A glutamate set between a leucine and a valine marked the site on the target, a DUF2000 domain-containing protein from Hyphomicrobiales. The binder was a nanobody. All structures and binding outcomes were computed, and none was measured.

Target sequence: MSEKAVILVDREIPLGFLANAVAVVSFSLGQAVDRICGGEVNDADGNLYRGVIHVPLPVLAATAPRMSQIREKIRSKGFLEVVAVDFTAQAQRPQTYEAYSEVMAGTLAGDIVHRTLALYGPRNLIDKLTGNLPLLR

Starting binder: DVQLVESGGGLVQPGGSLRLSCAASESIAGIKLLAWYRQGPGEQRELVAVIFSGGVTNYADSVKGRFTISRDNAKNMVYLLMSNLRPEDTAVYYCNRNRGAPWGQGTQVTVSS

Computed backbone of the complex, before any changes:
């Protein structure tokens, strides 16, 4: 199909937190786009395994400023066909979603620090936004 | 091949409201993205609102806060509720799944000053 998903991540954050931050945005992406997972599969013994995402989901390295630039480009260019899911440093400390919401409401866009950014949309737009970013190594 | 038929356009005064409908010939439940476009006189067709299969929506800045896109998978319908209409919203409105798919006839919305 002509759709693409990617996750951008700041490689400088600690490994355990990096894994969590990737998982968080993946969960929200799965809710935004129904049926992004495939069906159940069997092993050779007939055991069933739940479906996983059925499109490639590369994880790319990007600095926090670069993620912010991409996010601003999506807003300013009106790329409405792109789903963007942000996980920010501002989301890390609050104990409740309500507290997180208040922190975000008090933070200017220029002060947001991205940890991960998940994108889904038409391949040409996703490639335009992320095409020069390397895989996370 | 899903056929999409737009309806609900008409003549309305500035500040008025209209609800556009888009009827699909087949199930839309598997369609990941559905959208409303519009084309004003002498203009190129522009994307106005998008709804993803999970219910997430995006809007062009020119219509944010005034237009609401929705989908009803059970009825195979996509809607565009337009409120606080302005003369610049005058256009033929189209429903489609992407820019490469065949376009329907559209539905004319005219906002008279």

Residues were numbered sequentially along each chain, not by an antibody scheme. The glutamate, target Glu81, initially contacted binder Leu33, Leu47, Phe52 and Arg99. Each design was made by mutating the best binder so far, the reference, and was compared with it.

## Design 1

Gly54Pro replaced a CDR2 glycine whose backbone hydrogen-bonded to that of target Ala32. This binder was predicted to engage the target less tightly than the reference. No reliable complex emerged, perhaps because proline restricted the loop and lacks a backbone NH.

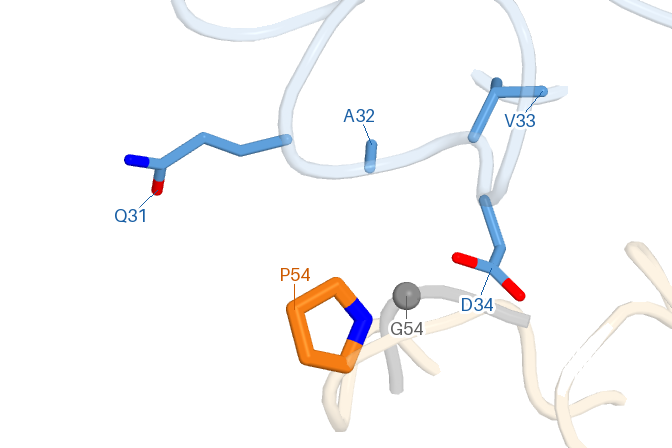
Gly54Pro near target Ala32 and Asp34, with the old side chain gray, the new one orange and target residues blue. In every panel, a dashed line is a polar contact in that particular model; the text follows the consensus of the predictions, so the two can differ.

## Design 2

Gly30Arg+Ile31Ser+Asn98Trp changed CDR1 and CDR3, where only Gly30 had even grazed the target, at Arg35. Predicted binding stayed about the same. Trp98 lay against target Glu3, Tyr120, Gly121 and Pro122, and binder Lys32 paired with Glu3. Repulsion between the new Arg30 and target Arg35 may have offset these gains.

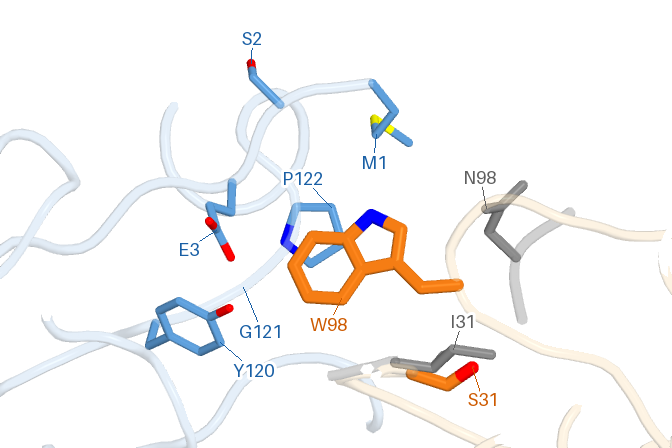
Asn98Trp and Ile31Ser with target Glu3, Tyr120 and Pro122.

## Design 3

Gly54Pro+Val56Tyr+Asn98Trp altered both CDR2 residues touching target Ala32, plus the non-contacting Asn98. The modelled grip was about as firm as the reference's. Tyr56 met target Gln31 and Ala32, while Trp98 reached Ser2, Glu3 and Pro122 and hydrogen-bonded to Glu81. Pro54 made no lasting contact and binder Arg99 lost its Glu81 salt bridge, so gains and losses possibly cancelled.

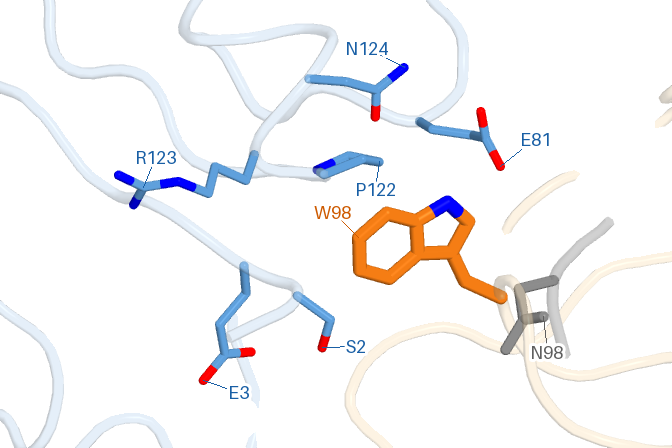
Asn98Trp with target Ser2, Glu3, Glu81 and Pro122.

## Design 4

Lys32Gly+Gly54Asn removed a CDR1 side chain resting on target Val33 and replaced the glycine bonded to target Ala32. The mutations greatly impaired predicted binding. No dependable pose remained, and their effects could not be separated.

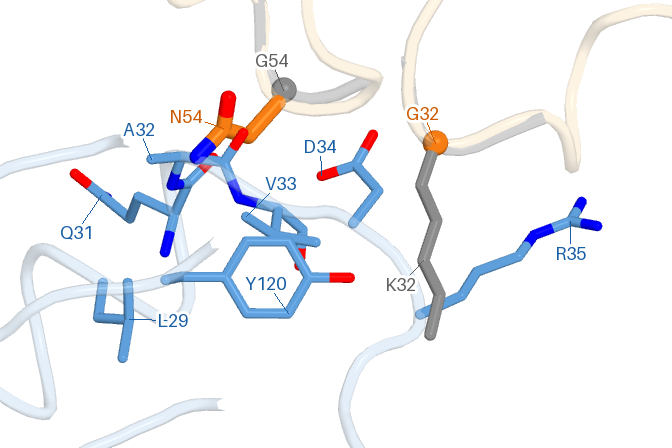
Gly54Asn and Lys32Gly, laid onto the earlier pose, near target Ala32 and Val33.

## Design 5

Ala29Ser+Val56Tyr+Asn98Trp replaced an alanine brushing target Arg35, the valine on target Ala32, and Asn98. The computed result was an improvement, and this became the reference. Tyr56 covered target Ala32 and Val83 and hydrogen-bonded to the Ala84 backbone. Trp98 contacted target Met1, Tyr120, Gly121 and Pro122. Binder Lys32 paired with Glu3, while Arg99 released Glu81. Ser29 made no stable contact, so the larger aromatic surfaces probably helped, although no mutation was isolated.

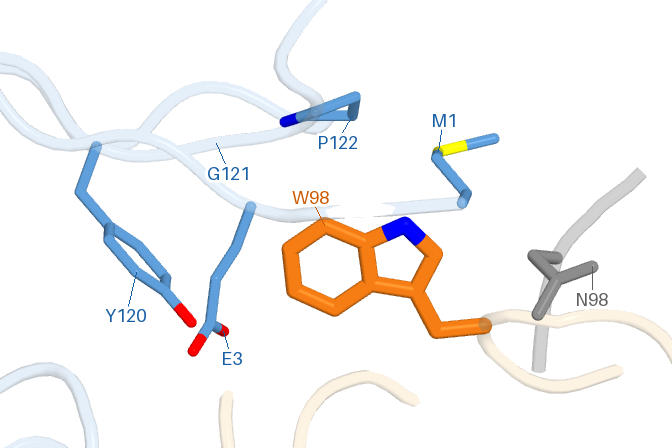
Asn98Trp with target Met1, Tyr120, Gly121 and Pro122.

## Design 6

Val50Leu+Phe52Leu+Asn58Trp changed three CDR2 residues. Val50 and Asn58 had touched target Leu80, with Asn58 bonding to the Leu80 and Val82 backbones, while Phe52 had contacted Glu81, Val83 and Tyr120. Predicted engagement was far weaker, and no credible complex formed. Crowding around Leu80, lost hydrogen bonds or the missing Phe52 ring could each have contributed.

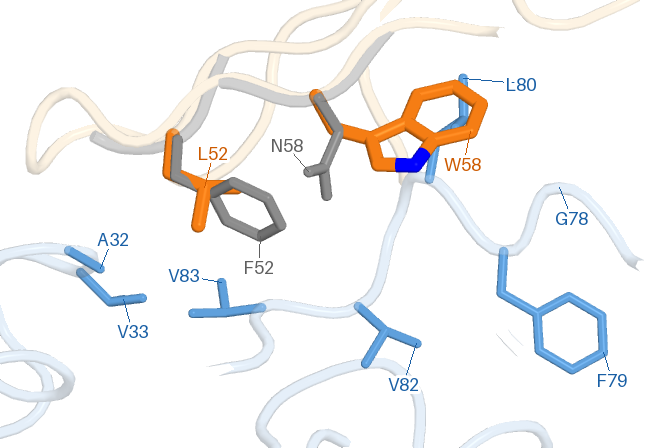
Phe52Leu and Asn58Trp, laid onto the earlier pose, near target Leu80, Val82 and Val83.

## Design 7

Leu33Ile+Tyr59Met altered the CDR1 leucine against target Glu81 and a CDR2 tyrosine skimming target Leu80. Binding was predicted to weaken. Ile33 contacted target Pro122 instead, and Met59 stayed peripheral. The Lys32 salt bridge and Tyr56 hydrogen bond to the target disappeared, suggesting that isoleucine's branching close to the backbone had shifted the fit.

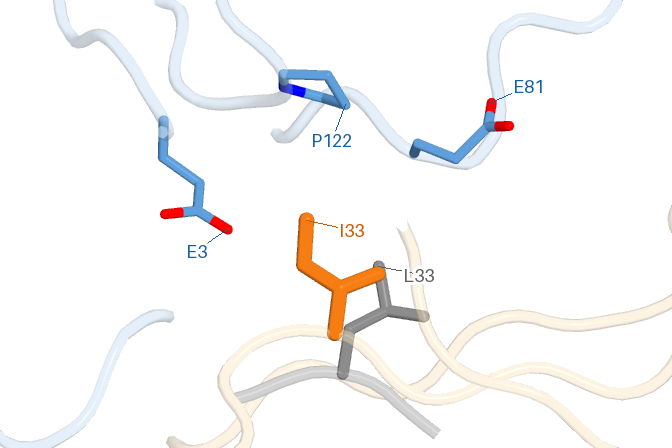
Leu33Ile with target Glu3, Glu81 and Pro122.

## Design 8

Leu33Ser shortened the same side chain beside target Glu81. The modelled grip was much less firm than the reference's, with no trustworthy pose. Although serine can hydrogen-bond to glutamate, the position apparently needed nonpolar bulk.

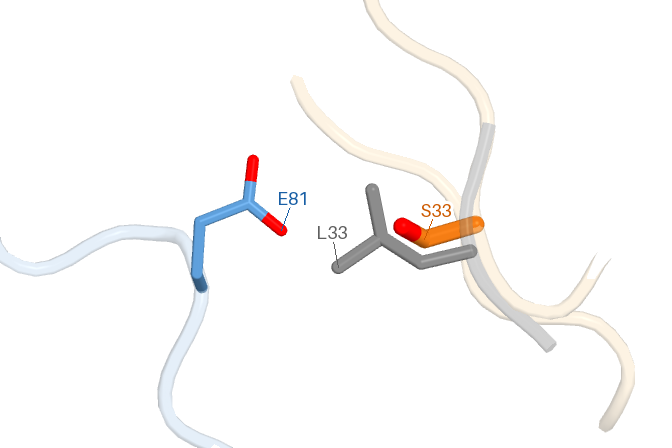
Leu33Ser beside target Glu81.

## Design 9

Leu33Phe put an aromatic ring in place of the leucine on target Glu81. It improved predicted binding and was carried forward. Phe33 kept that contact, and binder Trp98 gained a hydrogen bond to Glu81. The flat ring probably covered the glutamate's nonpolar stem more fully.

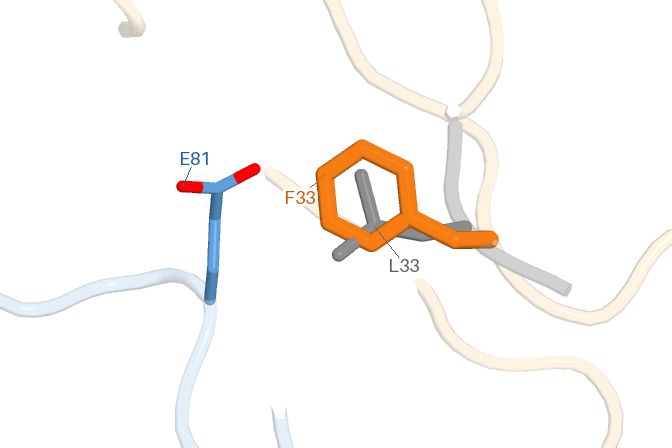
Leu33Phe beside target Glu81.

## Design 10

Ile31Ser+Arg99Pro replaced a non-contacting isoleucine and a CDR3 arginine that by then formed a salt bridge with target Glu3. The prediction was an improvement, and both mutations were kept. Neither new residue held a contact. Binder Phe52 gained target Val82, while Trp98 gained Ser2 but lost Tyr120 and its Glu81 bond. These contacts did not explain the result, though proline may have steadied CDR3.

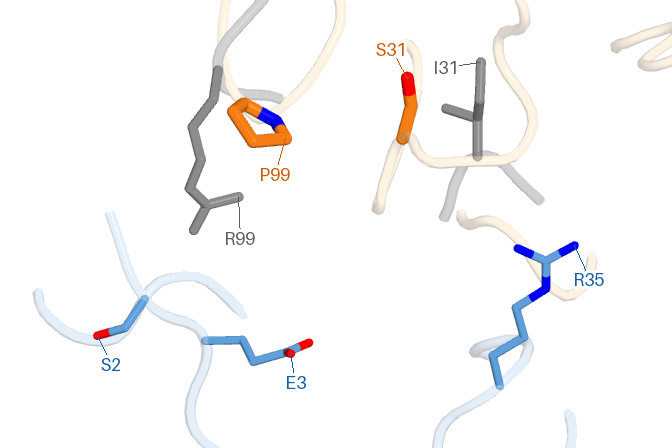
Arg99Pro and Ile31Ser with target Ser2, Glu3 and Arg35.

## Design 11

Gly54Pro again replaced the glycine bonded to the target Ala32 backbone. This binder was predicted to engage more tightly and became the reference. Pro54 only grazed target Asp34, but binder Ser53 moved from Asp34 to hydrogen-bond with the Gln31 and Ala32 backbones. The contrast with Design 1 suggested that proline's stiffness helped only once other contacts supported this loop arrangement.

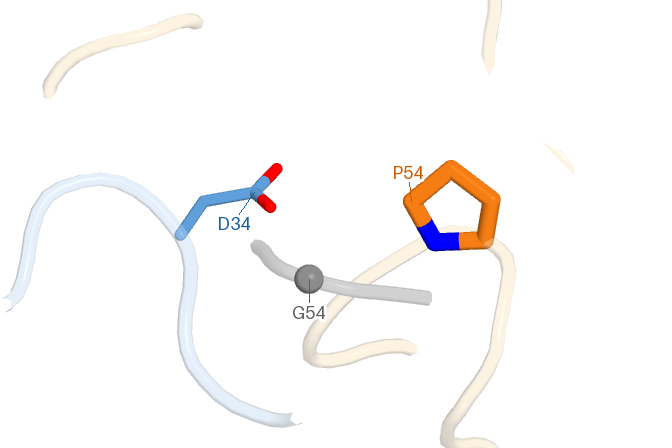
Gly54Pro near target Asp34, with the old binder laid onto the new pose.

## Design 12

Lys32Ile+Val50Leu+Tyr59Ile changed the lysine paired with target Glu3 and two residues beside target Leu80. Binding was predicted to weaken sharply. The complex could not be placed reliably. Loss of the charge pair or crowding at Leu80 were plausible causes.

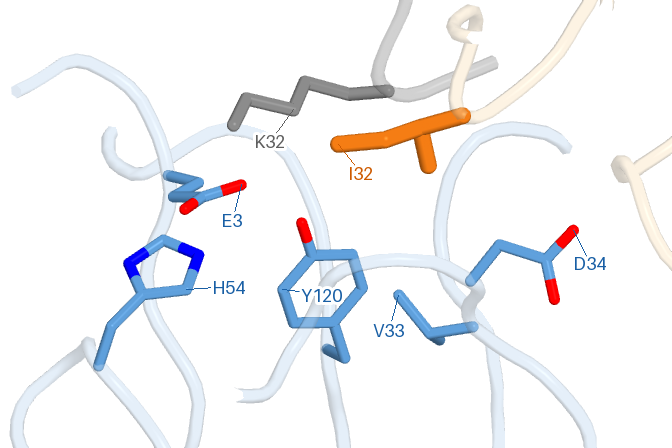
Lys32Ile near target Glu3, Val33 and Tyr120.

## Design 13

Trp98Leu removed the ring lying against target Met1, Ser2, Glu3 and Pro122. The modelled grip was far less firm. Leu98 merely brushed Glu3, and binder Lys32 left that residue for target Arg35, His54 and Tyr120. Leucine seemed too small to span the patch between the target's N-terminus and Pro122.

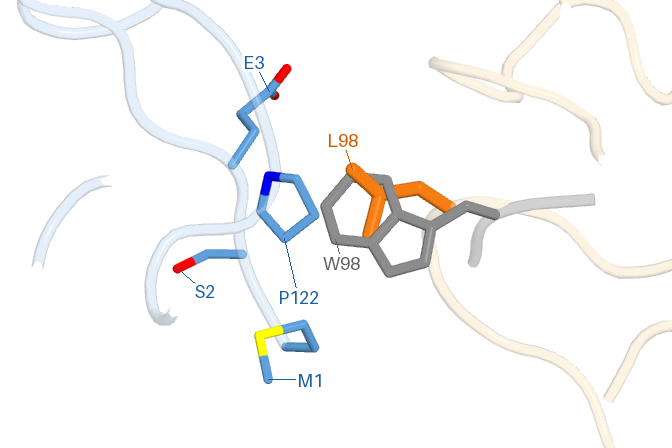
Trp98Leu with target Met1, Ser2, Glu3 and Pro122.

## Design 14

Phe33Ile replaced the ring on target Glu81. It severely impaired predicted binding. Ile33 lay against target Tyr120, Gly121 and Pro122, and binder framework Arg71 lost its salt bridge with target Asp34. As in Design 7, isoleucine abandoned Glu81, suggesting that shape mattered as well as hydrophobicity.

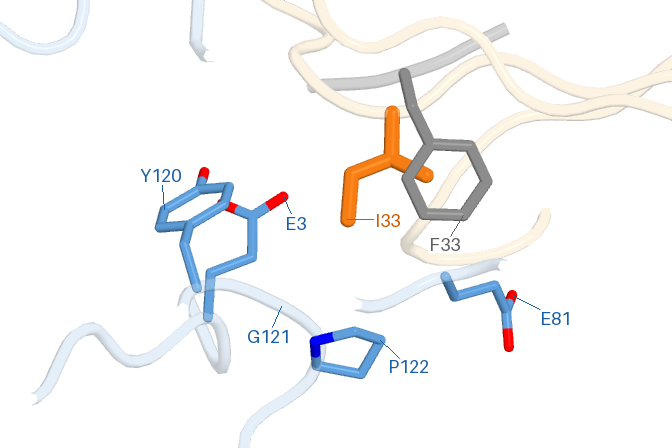
Phe33Ile with target Glu81, Tyr120, Gly121 and Pro122.

## Design 15

Tyr56Arg replaced the tyrosine that covered target Ala32 and Val83 and bonded to the Ala84 backbone. The computed result was a large setback. Arg56 scarcely reached Ala84, and binder Phe52 lost target Val82 and Tyr120. A flexible, charged side chain probably suited this nonpolar patch poorly.

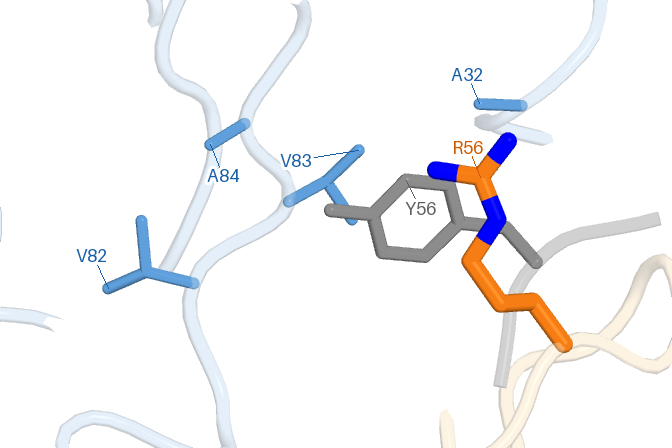
Tyr56Arg with target Ala32, Val83 and Ala84.

## Design 16

Lys32Leu+Phe33Leu+Ser53Asp changed the partners of target Glu3, Glu81 and the Gln31 and Ala32 backbones, respectively. Predicted engagement was much weaker than the reference's. Leu32 lay against target Arg35 and Tyr120 through Pro122, and Leu33 stayed on Glu81. Asp53 made a backbone bond to target Asp34 but brought like charges together, and binder Arg71 lost Asp34. Repulsion, lost charge pairs and the smaller residue 33 may all have contributed.

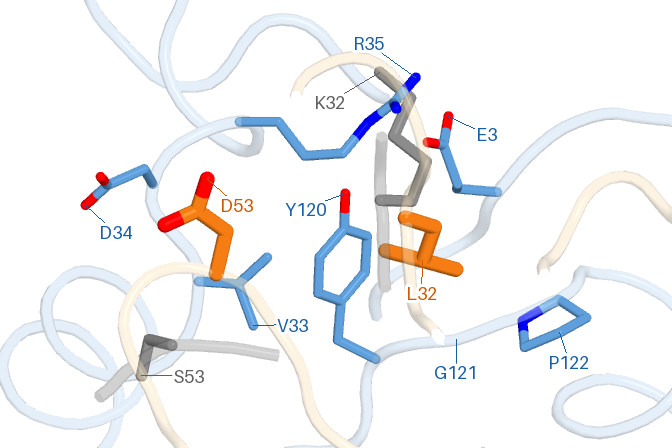
Lys32Leu and Ser53Asp with target Glu3, Asp34, Arg35 and Tyr120.

## Design 17

Phe52Asn+Pro54Leu replaced the ring contacting target Glu81, Val82, Val83 and Tyr120, and the proline near target Asp34. Binding was predicted to weaken greatly, and no convincing pose remained. Loss of the central aromatic surface was a likely cause, although a looser loop could also have mattered.

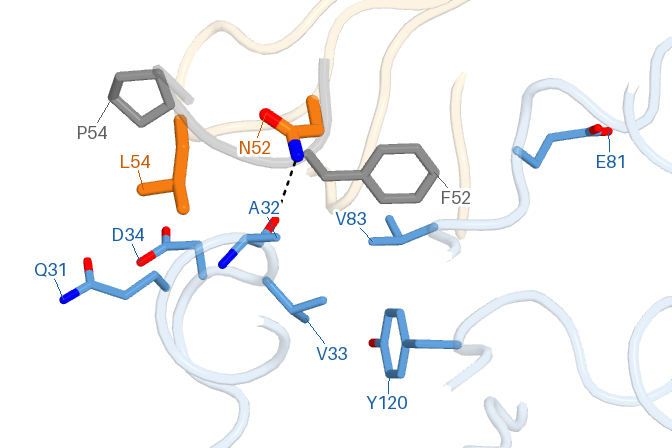
Phe52Asn and Pro54Leu with target Asp34, Glu81, Val83 and Tyr120.

## Final design and target preferences

Design 11 was the best overall, carrying Ala29Ser+Ile31Ser+Leu33Phe+Gly54Pro+Val56Tyr+Asn98Trp+Arg99Pro. Its interface was confidently modelled, and its predicted binding was far better than that of the starting binder.

Final binder: DVQLVESGGGLVQPGGSLRLSCAASESISGSKFLAWYRQGPGEQRELVAVIFSPGYTNYADSVKGRFTISRDNAKNMVYLLMSNLRPEDTAVYYCNRWPGAPWGQGTQVTVSS

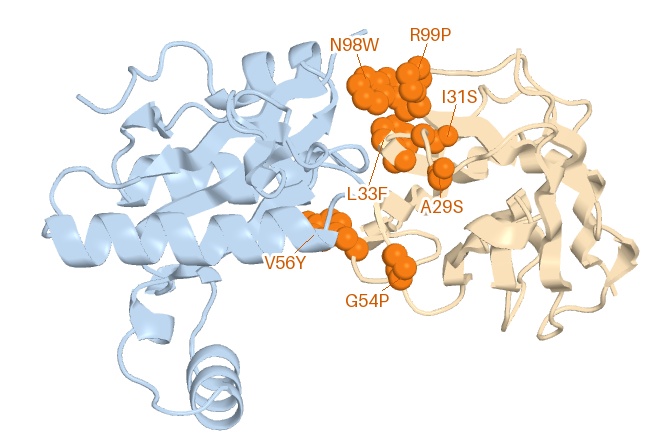
The final complex, with the target pale blue, the binder pale orange and side chains differing from the start as orange spheres.

The predictions favored aromatic binder residues on this target: Phe33 against Glu81, Tyr56 across Ala32 and Val83, and Trp98 between the N-terminus and Pro122. Single mutations supported each choice. Phe52, over target Val82, Val83 and Tyr120, also appeared important, but was changed only in combinations.

Around these rings, the favored binder kept Leu47 and Val50 on target Leu80, small polar Ser53 and Asn58 bonded to the target backbone, and positive Lys32 and Arg71 opposite target Glu3 and Asp34. Pro54 was favored only in the later background.

The predictions argued against serine or isoleucine at binder position 33, arginine at 56 and leucine at 98. With less certainty, they also disfavored enlarging Val50, removing the Lys32 charge and placing an acidic residue beside target Asp34.